# Editing a minibinder against a GmrSD domain protein

The starting design was a 79-residue minibinder that rested a helix and several strands against its target, a bacterial GmrSD restriction endonuclease N-terminal domain-containing protein. All structures and effects on binding here were computed, not measured, and reflect a prediction model's assessment of the interface.

Target sequence: MSSEEVLLDIEQQIDKVHTQSLDLSFNELLDMHESGELDISPDYQRLFRWTEGARSRFIESLLLEMPVPPIYVVETENGVYQLIDGLQRFSSYLHLREELIAEHMEIQKGEKLTFSDCDILKSLNGLTYDDLPLALKIKLKRSC

Starting design: EIISSFEFEVNLEEYQKILEAVLKKAFKKGFTLIDEYFDDDGFFTTRFKNKKSGDWFDLKAKPLEKDRFILQIIFYKKQ

Predicted starting complex, target first:
């Protein structure tokens, strides 16, 4: 393969990459992840590092309607999105919904997030998603 | 090294306006989000860096109660 052919091939691969922000709720992102429409590479997933307390405080912030920067993705050539930022936030939501798989932290699908270290909504501490009233579950699903 | 910092106590509408303006200007100048974490004071922090200049800033937020937040923006310069 000539150097010109390699450069052309590289340019074609670059043209296939589409970076965009998704203005979707966390529940919509979860649904896309479960269906395979949104992918988190294994190497990227290994960067998940928030403690259960930090995950809890982020969820608390969502219930308090704190705005956060958007999550960005890259669209691959087959239409699957790749997560390129927001790993900590999204993985925390996945843990809340019992959908997180993070082997480096020994978290398996179905394992519950137990709220801890919430310092404003202190009544959350010790609860899980299933313990929340329906209104709060809906609020979390619709959070961006 | 810290160049400047700003602190605001804001409601939801004010915070959204500041967030939109800061992010719009930051992205135009080539900043990208490089980290997110909670600091020791409980602020949710997103760190943005300009890879060309090496400058970065932190956008920090802490909820006080529903519809009240403390927002801090801290600008740093490459040493």
């Amino acid at each position: 393969m000539s150097s010109e052919e390699v450069l052309l091939d590289i340019e074609q691969q670059i043209d296939k990459v589409h970076t965009q922000s998704l203005d979707l709720s966390f529940n919509e992102l979860l649904d896309m992840h479960e269906s395979g429409e949104l992918d988190i590479s294994p190497d990227y997933q290994r960067l998940f590092r928030w403690t259960e307390g930090a995950r809890s405080r982020f969820i608390e912030s969502l219930l308090l309607e704190m705005p956060v920067p958007p999550i960005y993705v890259v669209e691959t050539e087959n239409g699957v999105y790749q997560l390129i930022d927001g790993l900590q936030r999204f993985s925390s939501y996945l843990h809340l919904r019992e959908e997180l798989i993070a082997e480096h932290m020994e978290i398996q699908k179905g394992e519950k997030l137990t709220f801890s270290d919430c310092d404003i909504l202190k009544s959350l501490n010790g609860l899980t998603y299933d313990d929340l009233p329906l209104a709060l579950k809906i609020k979390l699903k619709r959070s961006c | 090294e810290i160049i400047s910092s700003f602190e605001f106590e804001v409601n939801l509408e004010e915070y959204q306006k500041i967030l939109e303006a800061v992010l719009k200007k930051a992205f135009k100048k080539g900043f990208t989000l490089i980290d997110e974490y909670f600091d020791d004071d409980g602020f949710f922090t997103t760190r943005f860096k300009n890879k060309k200049s090496g400058d970065w800033f932190d956008l920090k937020a802490k909820p006080l109660e529903k519809d009240r937040f403390i927002l801090q923006i801290i600008f740093y310069k490459k040493q």

The binder's helix lay along target Pro67, Val68 and Pro69. From the strands, binder Phe44 nestled among target Trp50, Phe58, Met66, Val68 and Arg89, while binder Phe38 leaned on Arg57 and Phe58. Binder Asp35 and Glu36 formed salt bridges with target Arg49 and Arg89, respectively. A script chose the edits, applying each set to the best design so far.

## 1. Pro63 to Tyr

Changing binder Pro63 to Tyr was predicted to be advantageous, and the edit was carried forward. Both side chains touched target Leu64 and Ile120 from the fourth strand, though the pose shifted and binder Gln16 and Leu19 left target Pro67. Tyrosine may have covered this hydrophobic patch more fully, and it generally suits a strand better than proline.

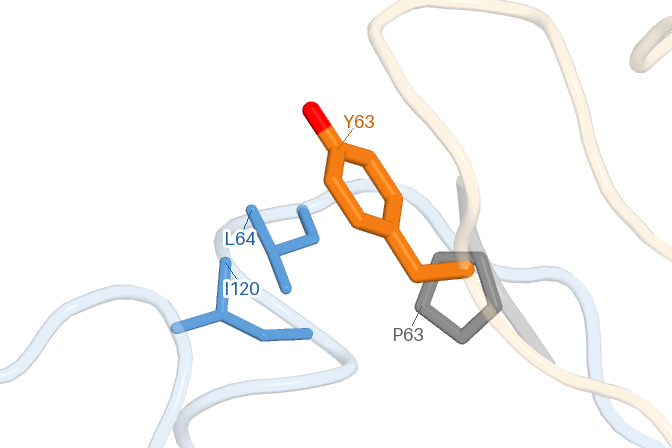
Pro63 to Tyr near target Leu64 and Ile120, with the old side chain gray, the new one orange and target residues blue. These views use one predicted model apiece and draw its polar contacts as dashes; the text goes by what most predictions agree on, which may be fewer bonds.

## 2. Ala26 to Ile and Phe69 to Tyr

Together, Ala26 to Ile and Phe69 to Tyr left the modelled interaction about the same and were not kept. Helix position 26 lost its contact with target Ile10. On the fifth strand, tyrosine preserved the packing against target Glu65, Met66 and Pro67 and added hydrogen bonds to the backbone of Leu64 and Glu65. Such bonds may merely replace bonds to water.

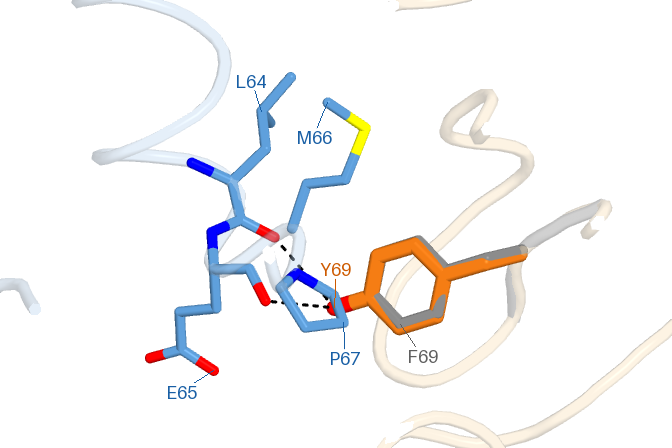
Phe69 to Tyr beside target Leu64, Glu65, Met66 and Pro67.

## 3. Phe75 to Leu

Phe75 to Leu was predicted to be tolerated, without benefit, so phenylalanine stayed. Its ring had reached from the fifth strand to target Val6, whereas leucine found no lasting partner. That contact near the target's amino terminus apparently contributed little.

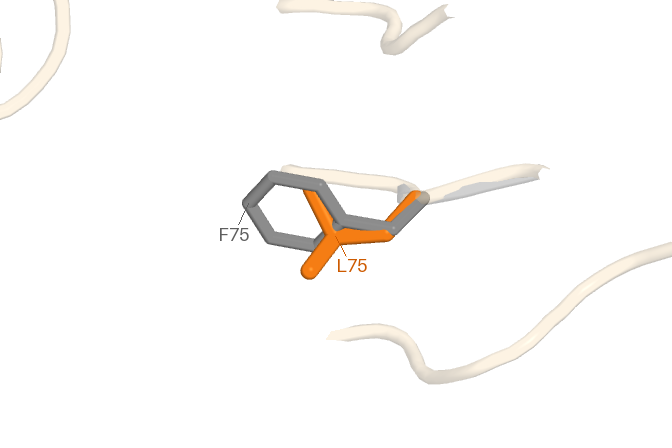
Phe75 to Leu, with no target residue near enough to draw.

## 4. Phe31 to Leu

With Phe31 to Leu, the candidate was about as likely to bind, by the model, and was set aside. Neither loop residue held a steady target contact. As the pose moved, binder Gln16 and Leu19 regained target Pro67, while binder Ala61 and Phe69 lost Met66 and Glu65, respectively, perhaps an even trade.

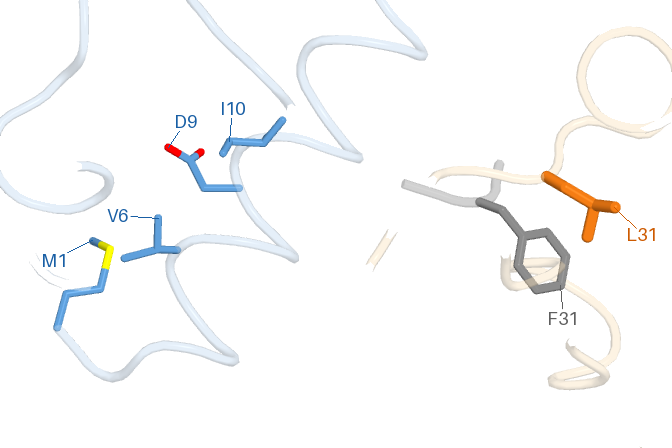
Phe31 to Leu with target Met1, Val6, Asp9 and Ile10.

## 5. Leu23 to Gln

Leu23 to Gln weakened the modelled interaction and was dropped. From the helix, leucine had covered target Pro69 and Pro70. Glutamine retained only Pro69, and binder Phe48 slipped off that same proline. Proline rings offer a largely nonpolar surface, which a polar amide probably complemented less well than leucine did.

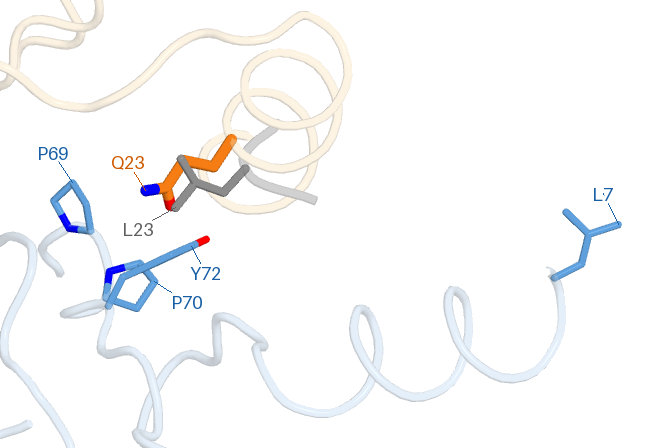
Leu23 to Gln with target Leu7, Pro69, Pro70 and Tyr72.

## 6. Lys24 to Leu

Lys24 to Leu performed on a par with the best design so far in silico and was not adopted. The helix lysine had only grazed target Ile10 and Glu11, while leucine settled against Val17 in a shifted pose. A new hydrophobic contact was evidently not enough here.

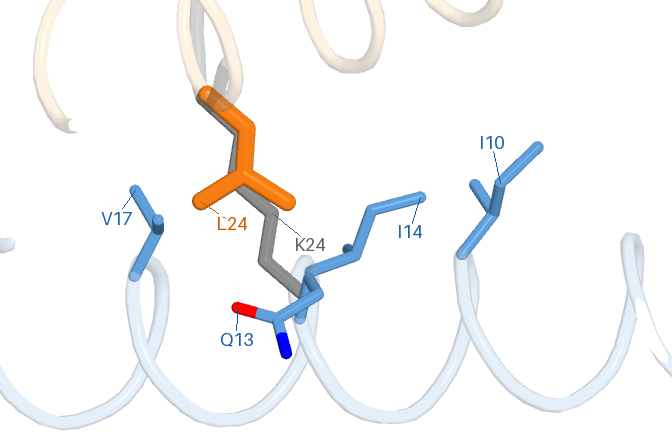
Lys24 to Leu with target Ile10, Gln13, Ile14 and Val17.

## 7. Leu19 to Ile and Phe27 to Leu

The candidate combining Leu19 to Ile and Phe27 to Leu outperformed the best design so far in silico, and both helix edits were retained. Position 19 lost its hold on target Pro69, while position 27 stayed against Tyr72. Elsewhere, binder Tyr15 gained target Val68, but binder Phe48 and Ala61 lost Pro69 and Met66, respectively. These contacts did not explain the gain, and neither edit was tested alone.

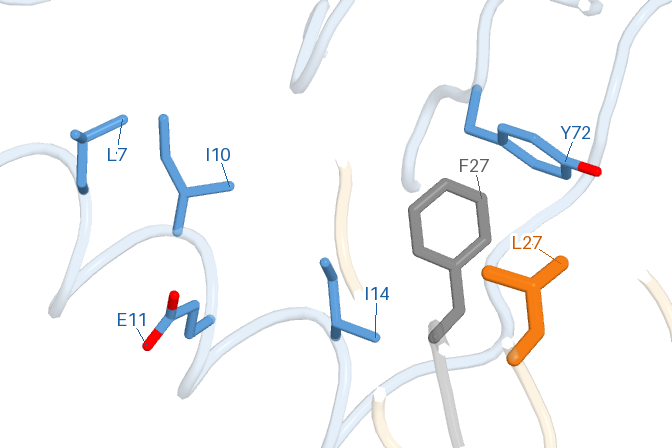
Phe27 to Leu with target Leu7, Ile10, Glu11, Ile14 and Tyr72.

## 8. Tyr15 to Gly, Phe48 to Tyr and Ile74 to Val

The modelled interaction grew stronger with Tyr15 to Gly, Phe48 to Tyr and Ile74 to Val, making this the best design so far. Binder Tyr15 had lain against target Pro67 and Val68, whereas glycine only brushed Pro67. On the strands, Tyr48 just reached target Pro69, and position 74 still had no steady partner.

In the new pose, binder Ile19 gained target Pro67 and Val68, and binder Leu12 gained Glu65. Binder Leu23 lost target Pro70, and binder Glu36 lost Gly86 and Leu87. Removing a bulky ring may have let the helix reseat, but the credit belonged to the edits as a group.

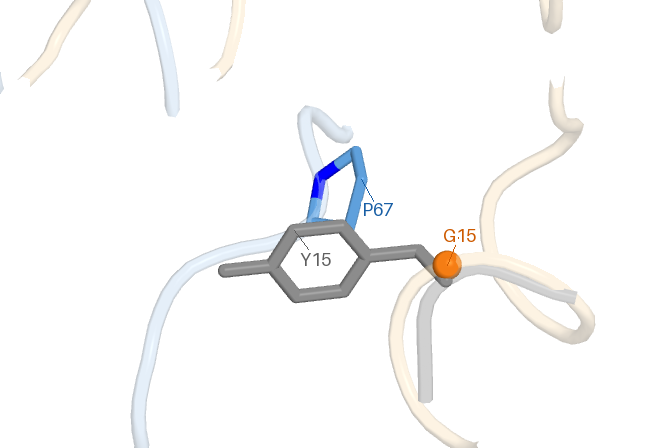
Tyr15 to Gly beside target Pro67.

## 9. Leu33 to Lys and Lys62 to Arg

The pairing of Leu33 to Lys with Lys62 to Arg was predicted to be severely damaging and was discarded. On the second strand, leucine had rested against target Asp85. Lysine added a salt bridge to it but brought positive charge close to target Arg89, and binder Glu36 lost its packing against Trp50. Position 62 only skimmed target Met66 either way. Repulsion or the cost of partly burying a charge may have outweighed the new bridge, although neither edit was isolated.

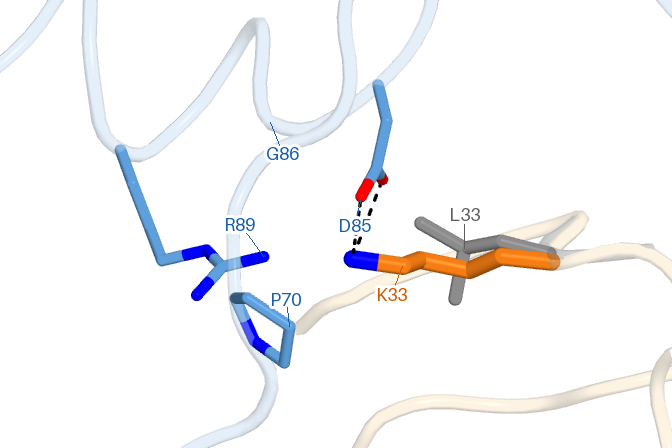
Leu33 to Lys with target Pro70, Asp85, Gly86 and Arg89.

## 10. Glu13 to Arg and Lys51 to Leu

Glu13 to Arg and Lys51 to Leu made no appreciable difference to the modelled interaction, and neither was kept. These helix and loop positions lacked steady target contacts before and after, which probably explained why altering their charges mattered so little.

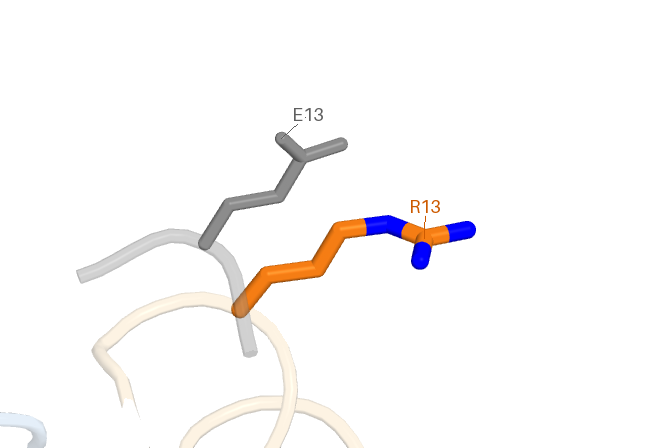
Glu13 to Arg, with no target residue close enough to show.

## 11. Tyr37 to Ile

Tyr37 to Ile made the candidate less likely to bind, by the model, so tyrosine remained. Both residues only grazed target Trp50 from the second strand. The pose shifted, however: binder Asp39 gained a backbone hydrogen bond to target Arg57, while binder Phe44 lost Phe58. The harm may therefore have been indirect, arising from disturbed packing nearby.

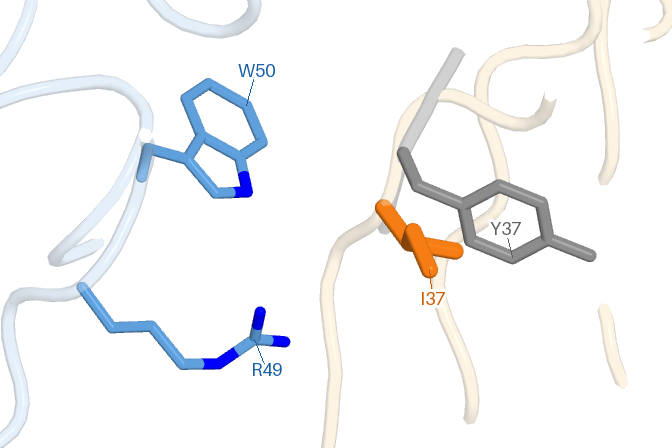
Tyr37 to Ile beside target Arg49 and Trp50.

## 12. Leu12 to Arg, Leu27 to Arg and Phe44 to Leu

As a set, Leu12 to Arg, Leu27 to Arg and Phe44 to Leu were predicted to be tolerated, but were not carried forward. Binder Arg12 traded contact with target Pro67 for hydrogen bonds to the backbone of Glu65 and Met66. Binder Arg27 kept target Tyr72 and added a salt bridge to Asp85. On the third strand, Leu44 held target Trp50, Phe58 and Met66 but lost Val68 and Arg89. Gains and losses may have balanced, or each may have been small.

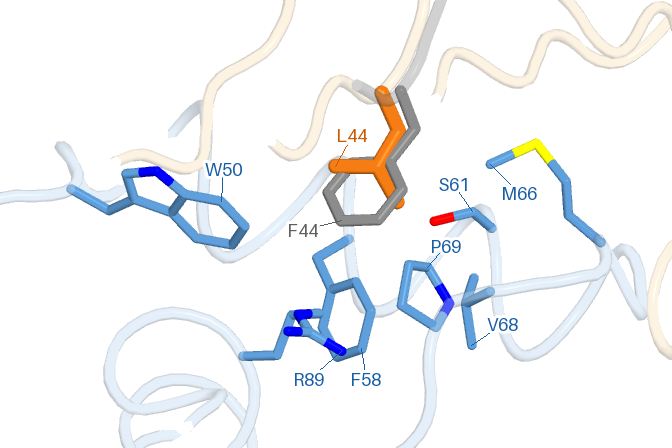
Phe44 to Leu among target Trp50, Phe58, Met66, Val68 and Arg89.

## 13. Leu12 to Arg, Thr46 to Asn and Glu65 to Arg

A binder carrying Leu12 to Arg, Thr46 to Asn and Glu65 to Arg roughly matched the best design so far in silico and did not replace it. Arg12 again hydrogen-bonded to the backbone of target Glu65 and Met66, and Asn46 touched target Pro69 as threonine had. The binder's own position 65 had no steady contact in either form. Once more, added hydrogen bonds came with no net predicted gain.

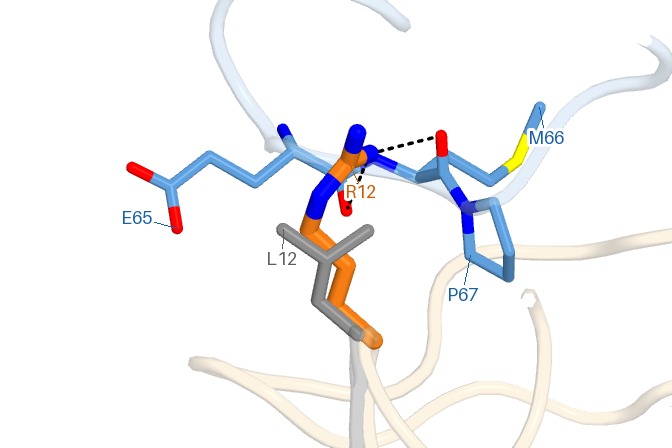
Leu12 to Arg beside target Glu65, Met66 and Pro67.

## 14. Leu12 to Tyr, Asp35 to Trp and Asp55 to Ala

With Leu12 to Tyr, Asp35 to Trp and Asp55 to Ala, the candidate underperformed in silico and was dropped. Tyr12 kept target Pro67 and exchanged Glu65 for Met66, while position 55 lost a faint contact with target Met1. Binder Asp35 had formed a salt bridge with target Arg49, which the uncharged tryptophan hardly reached. Losing that charge pair was a plausible cause, though it was not tested separately.

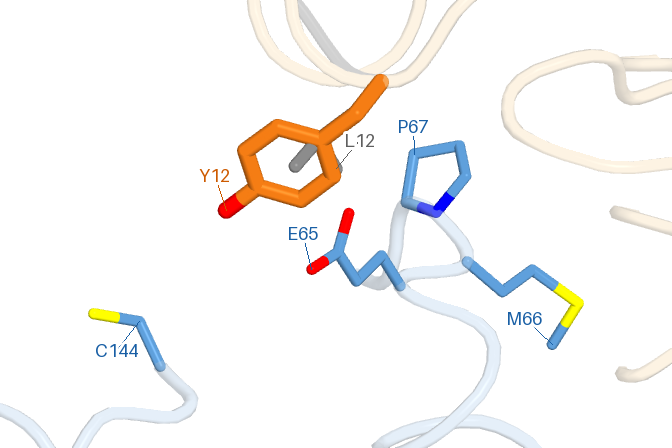
Leu12 to Tyr with target Glu65, Met66, Pro67 and Cys144.

## 15. Glu36 to Val, Phe44 to Val and Phe69 to Leu

Glu36 to Val, Phe44 to Val and Phe69 to Leu made binding far less likely, by the model, and were rejected. The candidate could not be placed reliably, so its contacts were unknown. Binder Glu36 had supplied a salt bridge to target Arg89 and a hydrogen bond to the backbone of Gln88, neither possible for a valine side chain. The phenylalanines had covered hydrophobic target residues including Trp50, Phe58, Met66 and Pro67. Shrinking all three probably removed too much support at once.

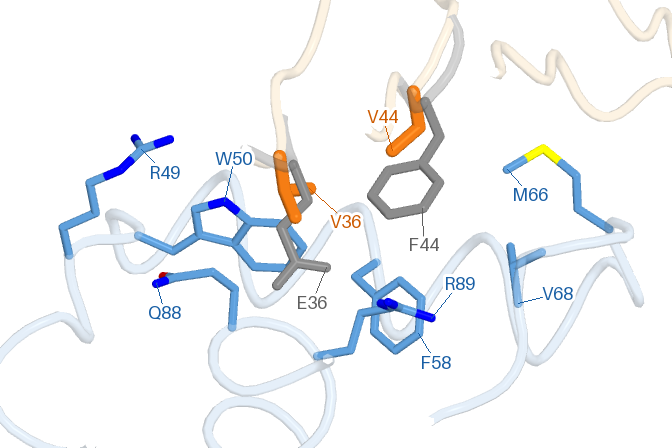
Glu36 to Val and Phe44 to Val, overlaid on the earlier pose, with target Trp50, Phe58, Met66, Gln88 and Arg89.

## 16. Leu12 to Arg and Phe44 to Leu

The modelled interaction held about level with Leu12 to Arg and Phe44 to Leu, leaving the best design so far in place. Arg12 touched only target Glu65. Leu44 again kept target Trp50, Phe58 and Met66 while losing Val68 and Arg89, and binder Phe38 gained Ala54. Position 44 thus seemed not to require an aromatic ring. Comparison with candidate 12 also suggested that Arg27 and its salt bridge had added little.

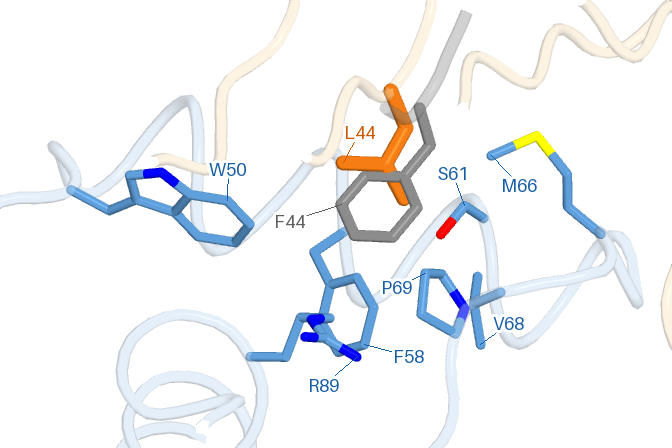
Phe44 to Leu with target Trp50, Phe58, Met66, Val68 and Arg89.

## 17. Leu33 to Glu and Phe38 to His

Leu33 to Glu with Phe38 to His made the modelled interaction much weaker, and both were discarded. Glu33 formed a salt bridge with target Arg89 and a hydrogen bond to the backbone of Gly86, but sat near the negative Asp85. This mirrored candidate 9: either charge at position 33 met a like charge.

His38 kept target Arg57 and Phe58 and added Trp50 and Ala54, while binder Phe44 lost Met66. The charge conflict, the more polar ring or both could have been responsible.

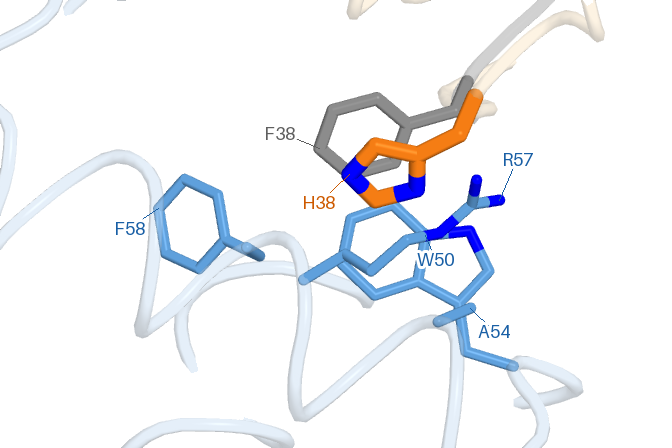
Phe38 to His among target Trp50, Ala54, Arg57 and Phe58.

## 18. Phe31 to Leu and Phe38 to Arg

The candidate with Phe31 to Leu and Phe38 to Arg underperformed by a wide margin in silico and was not kept. Arg38 made salt bridges to target Glu60 and Asp119 and hydrogen bonds to Ser61 and the backbone of Arg57. However, it gave up Phe58, and binder Phe44 again lost target Met66. Leu31 had no steady contact and had been tolerated in an earlier design, so Arg38 was the likelier cause. Its polar bonds apparently could not replace hydrophobic packing.

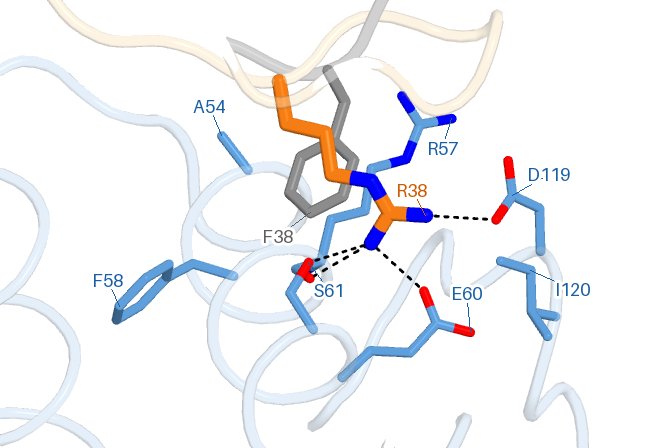
Phe38 to Arg with target Arg57, Phe58, Glu60, Ser61 and Asp119.

## 19. Lys25 to Thr and Phe75 to Met

Lys25 to Thr and Phe75 to Met were predicted to be tolerated but offered no advance and were left out. Threonine lost a glancing contact between the helix and target Ile10, and methionine lost the packing against target Ser3. As in candidate 3, this edge of the interface seemed to matter little.

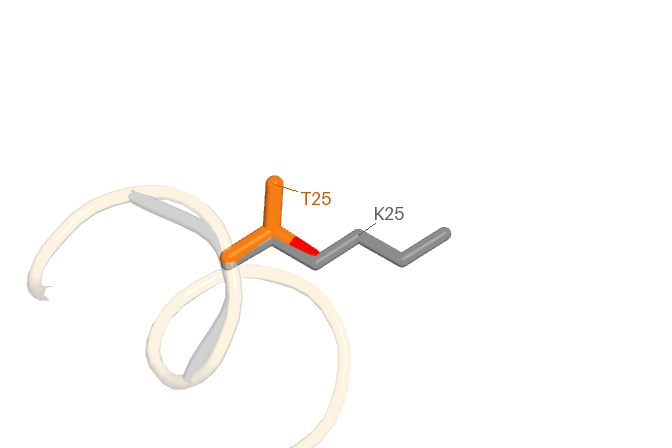
Lys25 to Thr, with no target residue near enough to appear.

## The best design and what this target wanted

Candidate 8 was the best overall and, by the model, far more likely to bind than the starting design.

Final design: EIISSFEFEVNLEEGQKIIEAVLKKALKKGFTLIDEYFDDDGFFTTRYKNKKSGDWFDLKAKYLEKDRFILQIVFYKKQ

Its interface was confidently predicted, and it carried Tyr15 to Gly, Leu19 to Ile, Phe27 to Leu, Phe48 to Tyr, Pro63 to Tyr and Ile74 to Val.

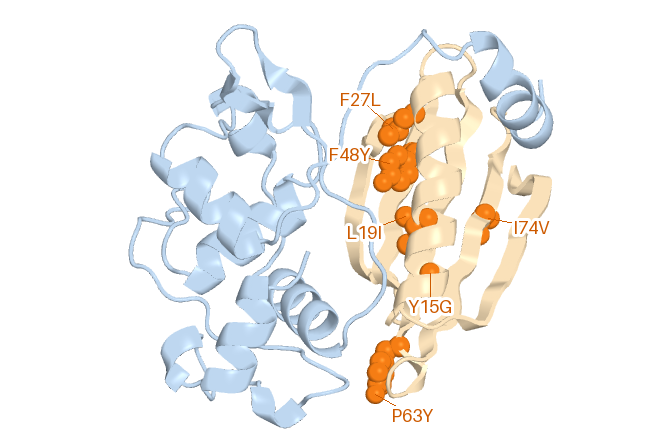
The final complex, with the target pale blue, the binder pale orange and side chains that differ from the start as orange spheres.

The predictions favored hydrophobic coverage of target Trp50, Phe58 and the stretch from Leu64 to Pro69. On the binder's strands, that meant phenylalanine at 38, phenylalanine or leucine at 44, an aromatic ring at 69 and tyrosine at 63, the only retained edit tested alone. On the helix, they favored nonpolar Ile19 and Leu23 over the target's prolines, in a design with glycine at 15 and leucine at 27. Beside this packing, the favored designs kept acidic binder Asp35 and Glu36 opposite target Arg49 and Arg89, though both were edited only in combination with other positions.

The predictions argued against glutamine at binder position 23 and isoleucine at 37 and, from combined edits, against either charge at 33, polar replacements at 38, or shrinking 36, 44 and 69 together. Extra hydrogen bonds and salt bridges brought no evident reward, and the model preferred designs that preserved the central hydrophobic packing and the existing charge pairs.